# A minibinder for 8-oxo-dGTP diphosphatase from Roseburia sp. 1XD42-69

Target sequence: MRMGKKREITDIFDANCKRTGKTLVRGEKPKEGEYLMAAAAIVRVKESYLVTKRSPRKSMAGKWEFPGGGSRTGEEPIETLRRELEEETGIVVCSHQATFLRQVYYDKFHLLMQVFLVESNAKREDLKLQEEEVCDAMFVNHRELAQLYSHMTDIDKQIYTEAVSPMLLDGLQ

Starting binder sequence: SEEEEEELKEKLYKALKKVFDMQRKGGIKDAEQKSLIKEFVKLLEELIEYMSNPERAKEKLEKAKKEDDAGAYIVLALELLM

Structure prediction before any mutation:
């Protein structure tokens, strides 16, 4: 990545995920009380959930994760969600297909992860994976998802335990 | 017995809901954390004996303890409840 890397700007949020009006140059660490925003998609097709495998060219290659990524300046959480989901997997959704589950705070990066449940009819063969980011994808049931926990990145382990697990538990009735 | 297993599952379900409620409220104090982990481990150990293959579950539990991975306890609890 040659251009824009040192001069890329993102919005700074407060603890309630509200814009402060301040911006941060990408790569700089937020100050105390300042946060970055990202979105993650828990894509559900019937009783299966989408997970993607990190590209061999990325850090933590081969780990499994939920589709998602960091916000761009001016984006609301739903806009970040839709953009990242489409970029990484080719899945296009309307806002009504997404339901906000909860915020997951990832302390290491001062990151407010906005986690959404996304209802979809996508099939594995129709996905268009972004090769630079994703080398594989699977739709897995809840038992298979649990088995993948130990193979997730630290952020996605936290998403699983704080957002996905409560959703699964509530559905036991 | 089937009745004993169901009682243990109900206890585990309630314990897990308590964990999620405390996570939403901004964390767990050190004393509460230790008590909660102990409760989980006890329930997991009792329920594992009802599984068709308890040895695999025991290995997961021991790994979670060794790695101090509280999330792995939640994973195992969901496997037992679902």
């Amino acid at each position: 990545m040659r251009m824009g890397k040192k001069r890329e700007i993102t919005d700074i949020f407060d603890a309630n995920c509200k814009r402060t009006g301040k911006t941060l140059v990408r790569g700089e660490k937020p100050k105390e009380g300042e946060y970055l925003m990202a979105a993650a998609a828990i894509v559900r097709v019937k009783e299966s959930y989408l997970v993607t495998k990190r590209s061999p060219r990325k850090s933590m290659a081969g780990k499994w994760e939920f589709p998602g990524g960091g916000s761009r300046t001016g984006e609301e959480p739903i806009e970040t969600l839709r953009r990242e989901l489409e970029e990484e997997t080719g899945i296009v959704v309307c806002s009504h297909q997404a339901t906000f589950l909860r915020q997951v705070y990832y302390d290491k990066f001062h990151l407010l992860m906005q986690v959404f449940l996304v209802e979809s009819n996508a099939k594995r063969e129709d996905l268009k994976l972004q090769e630079e980011e994703v080398c594989d994808a699977m739709f897995v049931n809840h038992r298979e998802l649990a088995q993948l926990y130990s193979h997730m990145t630290d952020i996605d382990k936290q998403i699983y335990t704080e957002a996905v697990s409560p959703m699964l538990l509530d559905g036991l009735q | 017995s089937e009745e004993e297993e169901e009682e243990l599952k109900e206890k585990l379900y309630k314990a897990l809901k308590k964990v999620f409620d405390m996570q939403r409220k901004g964390g767990i104090k050190d004393a509460e954390q230790k008590s909660l982990i102990k409760e989980f481990v006890k329930l997991l150990e009792e329920l594992i004996e009802y599984m068709s293959n308890p040895e695999r579950a025991k290995e997961k539990l021991e790994k979670a303890k060794k790695e101090d991975d509280a999330g792995a306890y939640i994973v195992l609890a969901l496997e037992l409840l679902m």

All structures and binding outcomes below were computed rather than measured.

## Helices 1 and 4

The first candidate carried Phe20Pro/Arg24Glu in binder helix 1. Phe20 had rested against target Ser165, Pro166 and Leu169, while Arg24 lay near the like-charged target Arg102. Judged against the starting design, the first baseline, its predicted hold was looser. Pro20 reached only Pro166, and Glu24 found no steady partner. Lost packing and proline's tendency to disrupt helices may have outweighed any relief of charge repulsion, although the mutations were not separated.

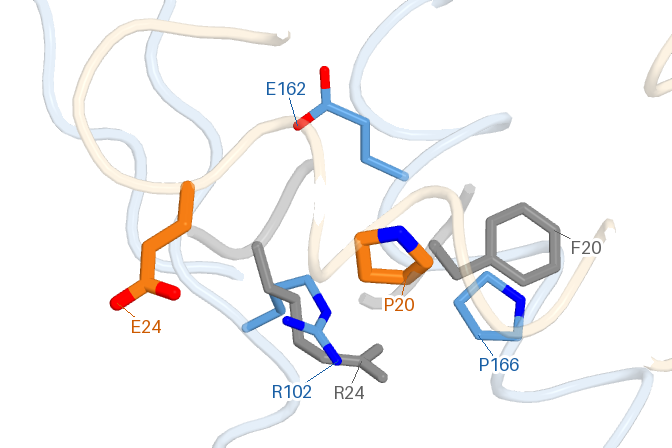
Phe20Pro/Arg24Glu near target Arg102, Glu162 and Pro166, with the old binder laid onto the new pose, old side chains gray, new ones orange and target residues blue. Only one of the repeated predictions is pictured each time, with dashes for its possible hydrogen bonds; the discussion ignores those that don't recur across predictions.

Gly71Asn/Leu81Phe altered binder helix 4, where Gly71 had grazed target Tyr149 and Thr161, and Leu81 had grazed Leu169 and Leu172. Predicted binding fell sharply. The binder could not be placed reliably, so the new contacts were unknown. Either larger side chain might have crowded the interface.

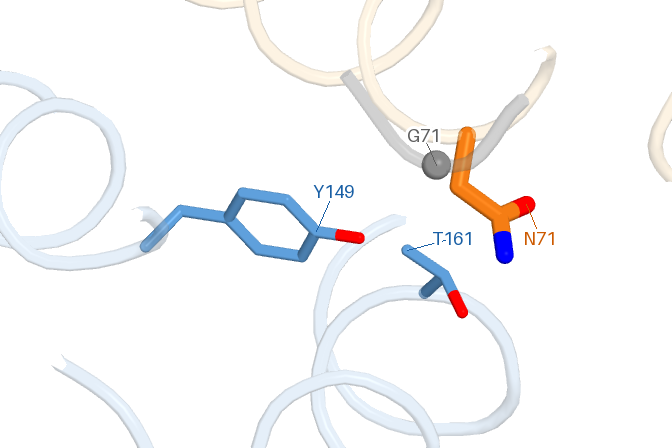
Gly71Asn beside target Tyr149 and Thr161.

Leu78Lys replaced a helix 4 leucine lodged against target Tyr160, Ser165 and Leu169. Computationally, this binder bound far less favorably than the baseline. Again no dependable binding position emerged. Burying a charge among largely nonpolar neighbors was the likely cost.

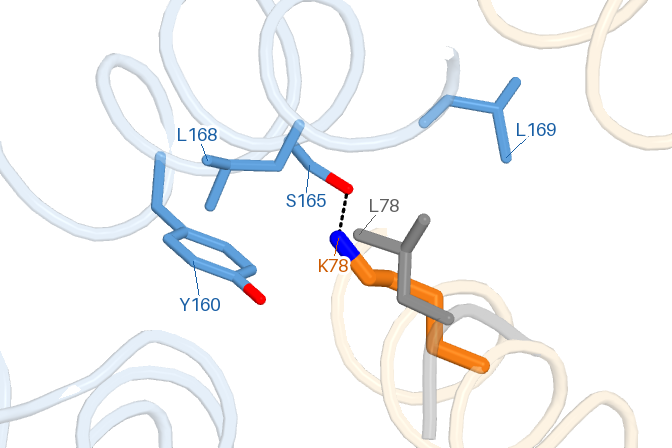
Leu78Lys among target Tyr160, Ser165, Leu168 and Leu169.

Glu79Asn shortened and neutralized the next binder residue, which had leaned on target Ala146. The candidate was expected to attach about as firmly as the baseline. Asn79 only brushed Arg143 and Ala146, suggesting that the glutamate had contributed little in this design.

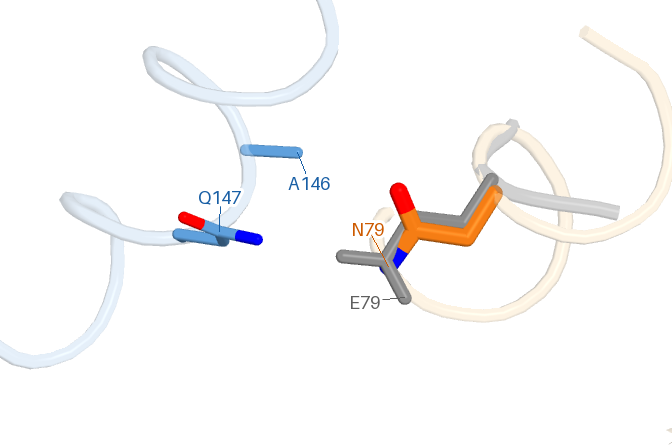
Glu79Asn near target Ala146 and Gln147.

Phe20Met/Val75Ala changed both helices. Phe20 had covered target Ser165, Pro166 and Leu169, and Val75 had met Ala146, Tyr149 and Tyr160. Modeled binding improved, and this candidate became the baseline. Both new residues kept those partners. Binder Ala72 now met Tyr149, Leu78 reached Leu168, and Glu79 exchanged its Ala146 contact for a hydrogen bond to Gln147. A flexible methionine and a smaller alanine may have let the helices settle closer, but neither could be credited alone.

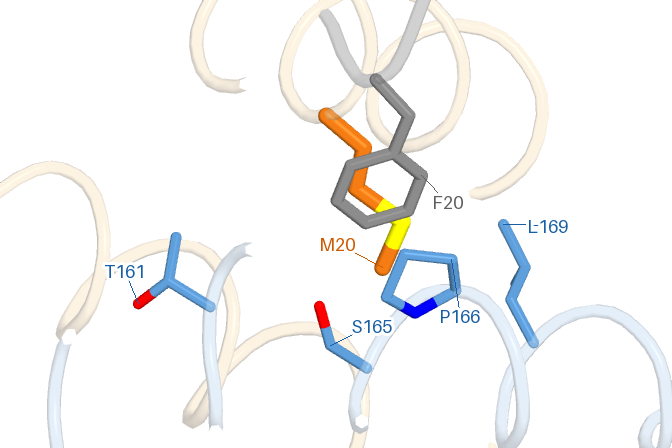
Phe20Met against target Thr161, Ser165, Pro166 and Leu169.

## The ends of helix 4

Leu81Val trimmed a binder side chain that now rested on target Leu172. Its predicted hold was neither firmer nor looser than the baseline's. Val81 made only slight contact with Leu172, while binder Leu78 gained Tyr160 and lost Leu168. Packing at position 81 therefore seemed dispensable.

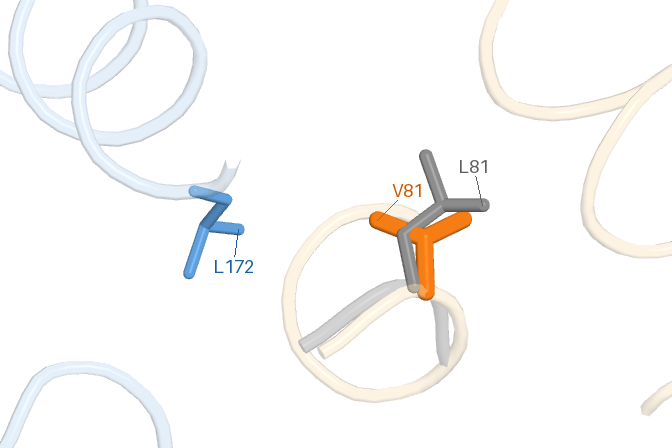
Leu81Val beside target Leu172.

Asp69Val changed the binder loop before helix 4, where Asp69 both lay against target Tyr149 and hydrogen-bonded to it. Predicted binding dropped steeply. Val69 scarcely reached the tyrosine, and binder Leu78 again traded Leu168 for Tyr160. Valine's side chain cannot accept a hydrogen bond, so the loss of a polar anchor was a plausible cause.

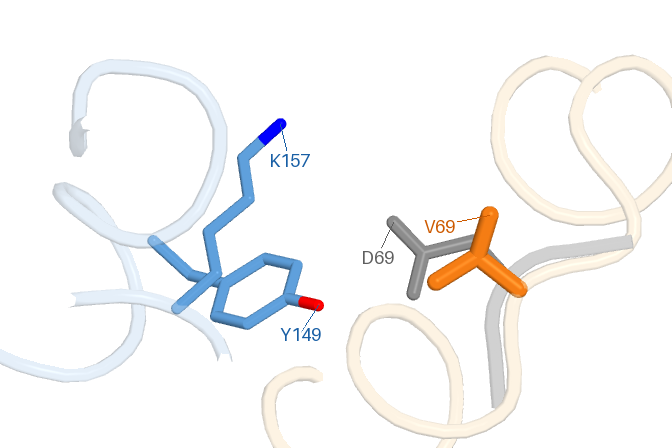
Asp69Val near target Tyr149 and Lys157.

Met82Ala shortened the binder's terminal residue, which had contacted target His142, Leu168 and Leu172 and formed a backbone hydrogen bond to Arg143. The computed complex compared favorably with the baseline, and the mutation was carried forward. Ala82 sat against His142 and Arg143, without the hydrogen bond, and binder Leu78 gained Tyr160. Removing the methionine may have helped helix 4 seat itself, though the contacts alone did not explain the gain.

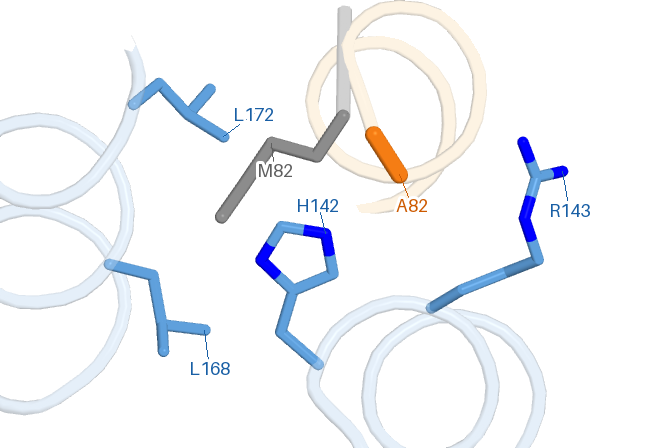
Met82Ala among target His142, Arg143, Leu168 and Leu172.

Asp69Met put a long, flexible side chain in place of the binder aspartate bonded to target Tyr149. This binder was expected to attach less firmly than the baseline. Met69 only skimmed Tyr149, binder Ala72 lost that tyrosine, and Ala75 lost Ala146. Two differently shaped nonpolar replacements had now given up the hydrogen bond, supporting the inference that it mattered.

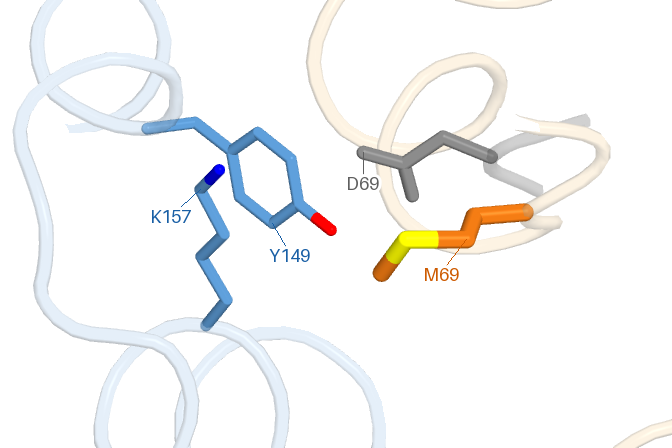
Asp69Met near target Tyr149 and Lys157.

## The faces toward target Tyr160 and Leu169

Ala75Asn introduced an amide where the binder's methyl group had met target Ala146, Tyr149 and Tyr160. Modeled binding was severely impaired. Asn75 kept all three neighbors and added hydrogen bonds to Tyr160 and the backbone of Ala146. However, binder Lys17 lost its contact with Leu169, Gln23 lost Thr161, and Asp69 no longer packed against Tyr149. The new bonds apparently did not repay the cost of fitting a larger, polar group into this snug site.

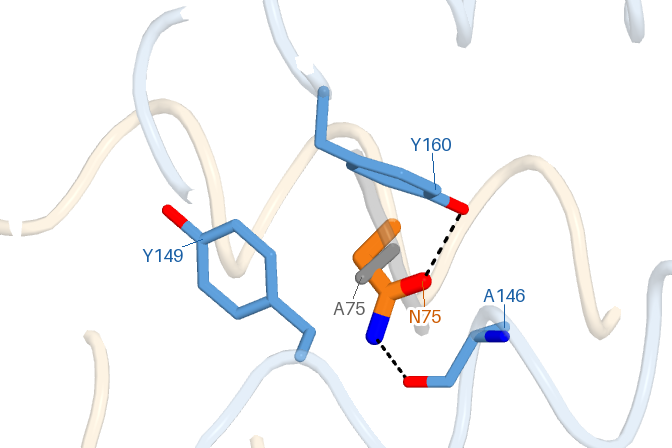
Ala75Asn among target Ala146, Tyr149 and Tyr160.

Leu16Arg placed a charge in binder helix 1, where leucine had lain against target Leu169. Relative to the baseline, the predicted hold was much looser. Arg16 hydrogen-bonded to Ser165 and contacted Pro166 and Leu169. Meanwhile, binder Met20 lost Ser165 and Pro166 and gained Thr161, and Lys17 lost Leu169. The arginine probably displaced its neighbor while bringing charge onto a nonpolar patch.

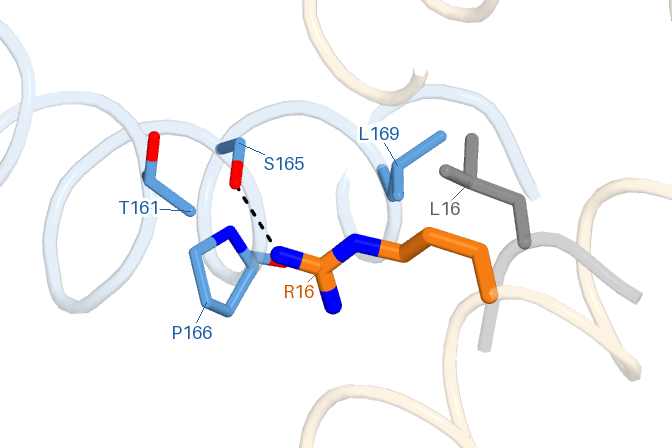
Leu16Arg near target Thr161, Ser165, Pro166 and Leu169.

Met20Ile/Ala75Tyr altered the binder methionine over target Ser165, Pro166 and Leu169, together with the alanine facing Ala146, Tyr149 and Tyr160. Predicted binding declined greatly. Both replacements kept those partners, while binder Arg24 gained a hydrogen bond to the Glu162 backbone and Ile74 met Thr161. Yet Ala72 lost Tyr149, Leu78 lost Tyr160, and Glu79 lost its bond to Gln147. A bulky Tyr75 wedging helix 4 outward would agree with the asparagine result, but a contribution from Ile20 could not be excluded.

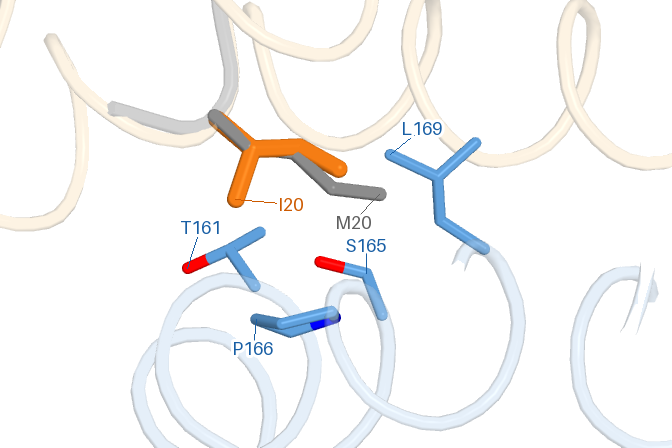
Met20Ile against target Thr161, Ser165, Pro166 and Leu169.

Met20His changed only the binder residue covering target Ser165, Pro166 and Leu169. Computationally, it bound comparably to the baseline. His20 retained all three contacts and hydrogen-bonded to Ser165. Binder Lys17 gained a salt bridge to Asp170 and Ile74 met Thr161, while Gln23 lost Thr161, Arg24 lost its packing against Arg102, and Ala75 lost Ala146. Gains and losses seemed to balance, and a polar ring appeared acceptable while it covered the same surface.

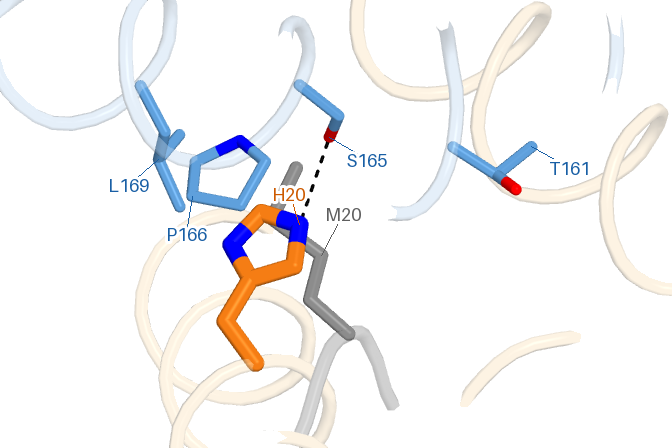
Met20His against target Thr161, Ser165, Pro166 and Leu169.

Leu16Met/Ala82Arg replaced the binder leucine touching target Leu169 and the alanine beside His142 and Arg143. The candidate was expected to attach with about equal firmness. Met16 preserved the Leu169 contact, Arg82 lightly brushed His142, Arg143 and Leu172, and binder Leu78 lost Tyr160. Unless opposing effects canceled, position 16 accepted another nonpolar residue, and position 82 did not strictly need a small one.

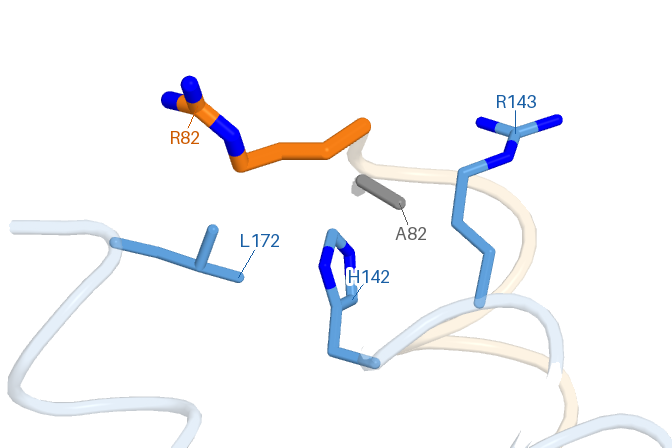
Ala82Arg near target His142, Arg143 and Leu172.

Leu78Met exchanged the branched binder side chain contacting target Tyr160, Ser165, Leu168 and Leu169 for an unbranched one. Modeled binding improved, making this the new baseline. Met78 kept all but Tyr160, and binder Ile74 gained Thr161, although Lys17 lost Leu169, Gln23 lost Thr161, and Ala75 lost Ala146. These changes offered no clear explanation. Methionine may simply have fitted the surface better while remaining uncharged, unlike the earlier lysine.

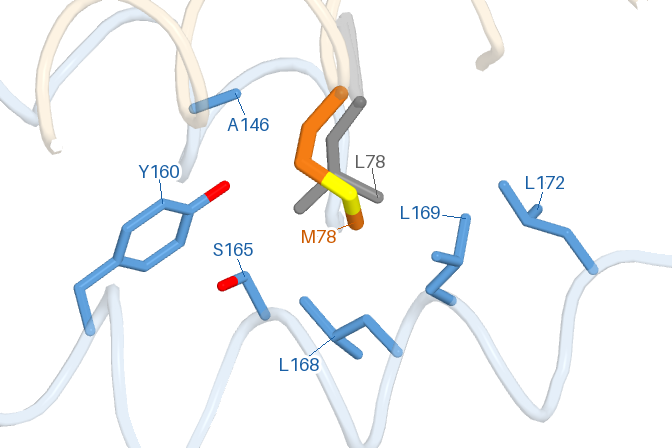
Leu78Met among target Ala146, Tyr160, Ser165, Leu168, Leu169 and Leu172.

## Helix 2

Phe40Leu changed a residue in binder helix 2 that had no steady contact with the target. Its predicted hold was essentially that of the baseline. Leu40 also stayed clear of the target, which probably explained the indifference. A salt bridge appeared between binder Lys17 and target Asp170, without evident benefit.

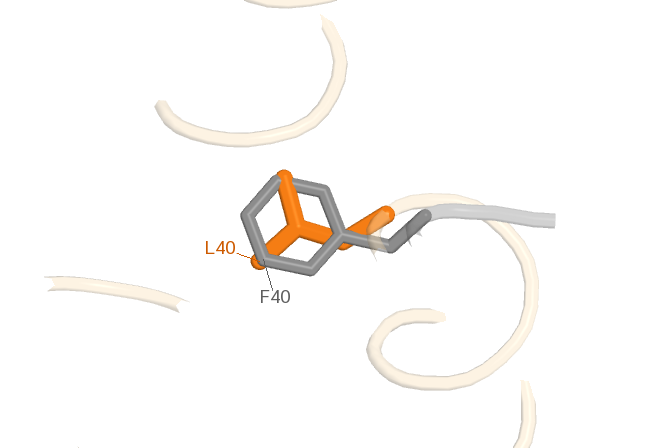
Phe40Leu, with no target residue close enough to be drawn.

## What the target wants from a binder

The best design carried Phe20Met/Val75Ala/Leu78Met/Met82Ala. It was predicted to bind far better than the starting design, through a confidently modeled interface.

Final binder sequence: SEEEEEELKEKLYKALKKVMDMQRKGGIKDAEQKSLIKEFVKLLEELIEYMSNPERAKEKLEKAKKEDDAGAYIALAMELLA

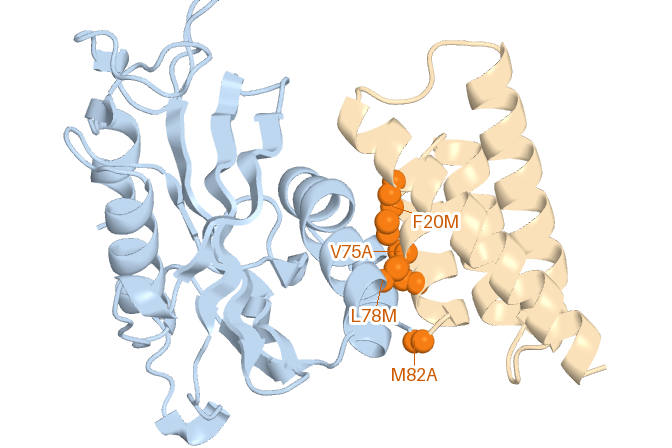
The whole final complex, with the target pale blue, the binder pale orange and side chains that differ from the start shown as orange spheres.

The predictions favored largely nonpolar cover for target Ser165, Pro166, Leu168 and Leu169, supplied by binder Tyr13, Leu16, Met20 and Met78. Position 16 suited leucine and apparently methionine, position 20 accepted methionine or histidine, and position 78 did best with methionine.

Around target Tyr149, they favored a hydrogen-bonding aspartate at binder position 69 and a small nonpolar residue at 75, with Ala72 alongside. Binder Ile74 against Thr161, Glu79 bonded to Gln147, and Arg24 bonded to the Glu162 backbone extended the interface. Alanine was preferred to methionine at 82, while positions 40 and 81 tolerated smaller nonpolar residues.

The predictions argued against positive charge at binder positions 16 and 78, nonpolar replacements for Asp69, and asparagine at 75. Pro20, Tyr75, Asn71 and Phe81 were also suspect, though each appeared only alongside another mutation. Added hydrogen bonds did not improve predicted binding when the surrounding packing suffered.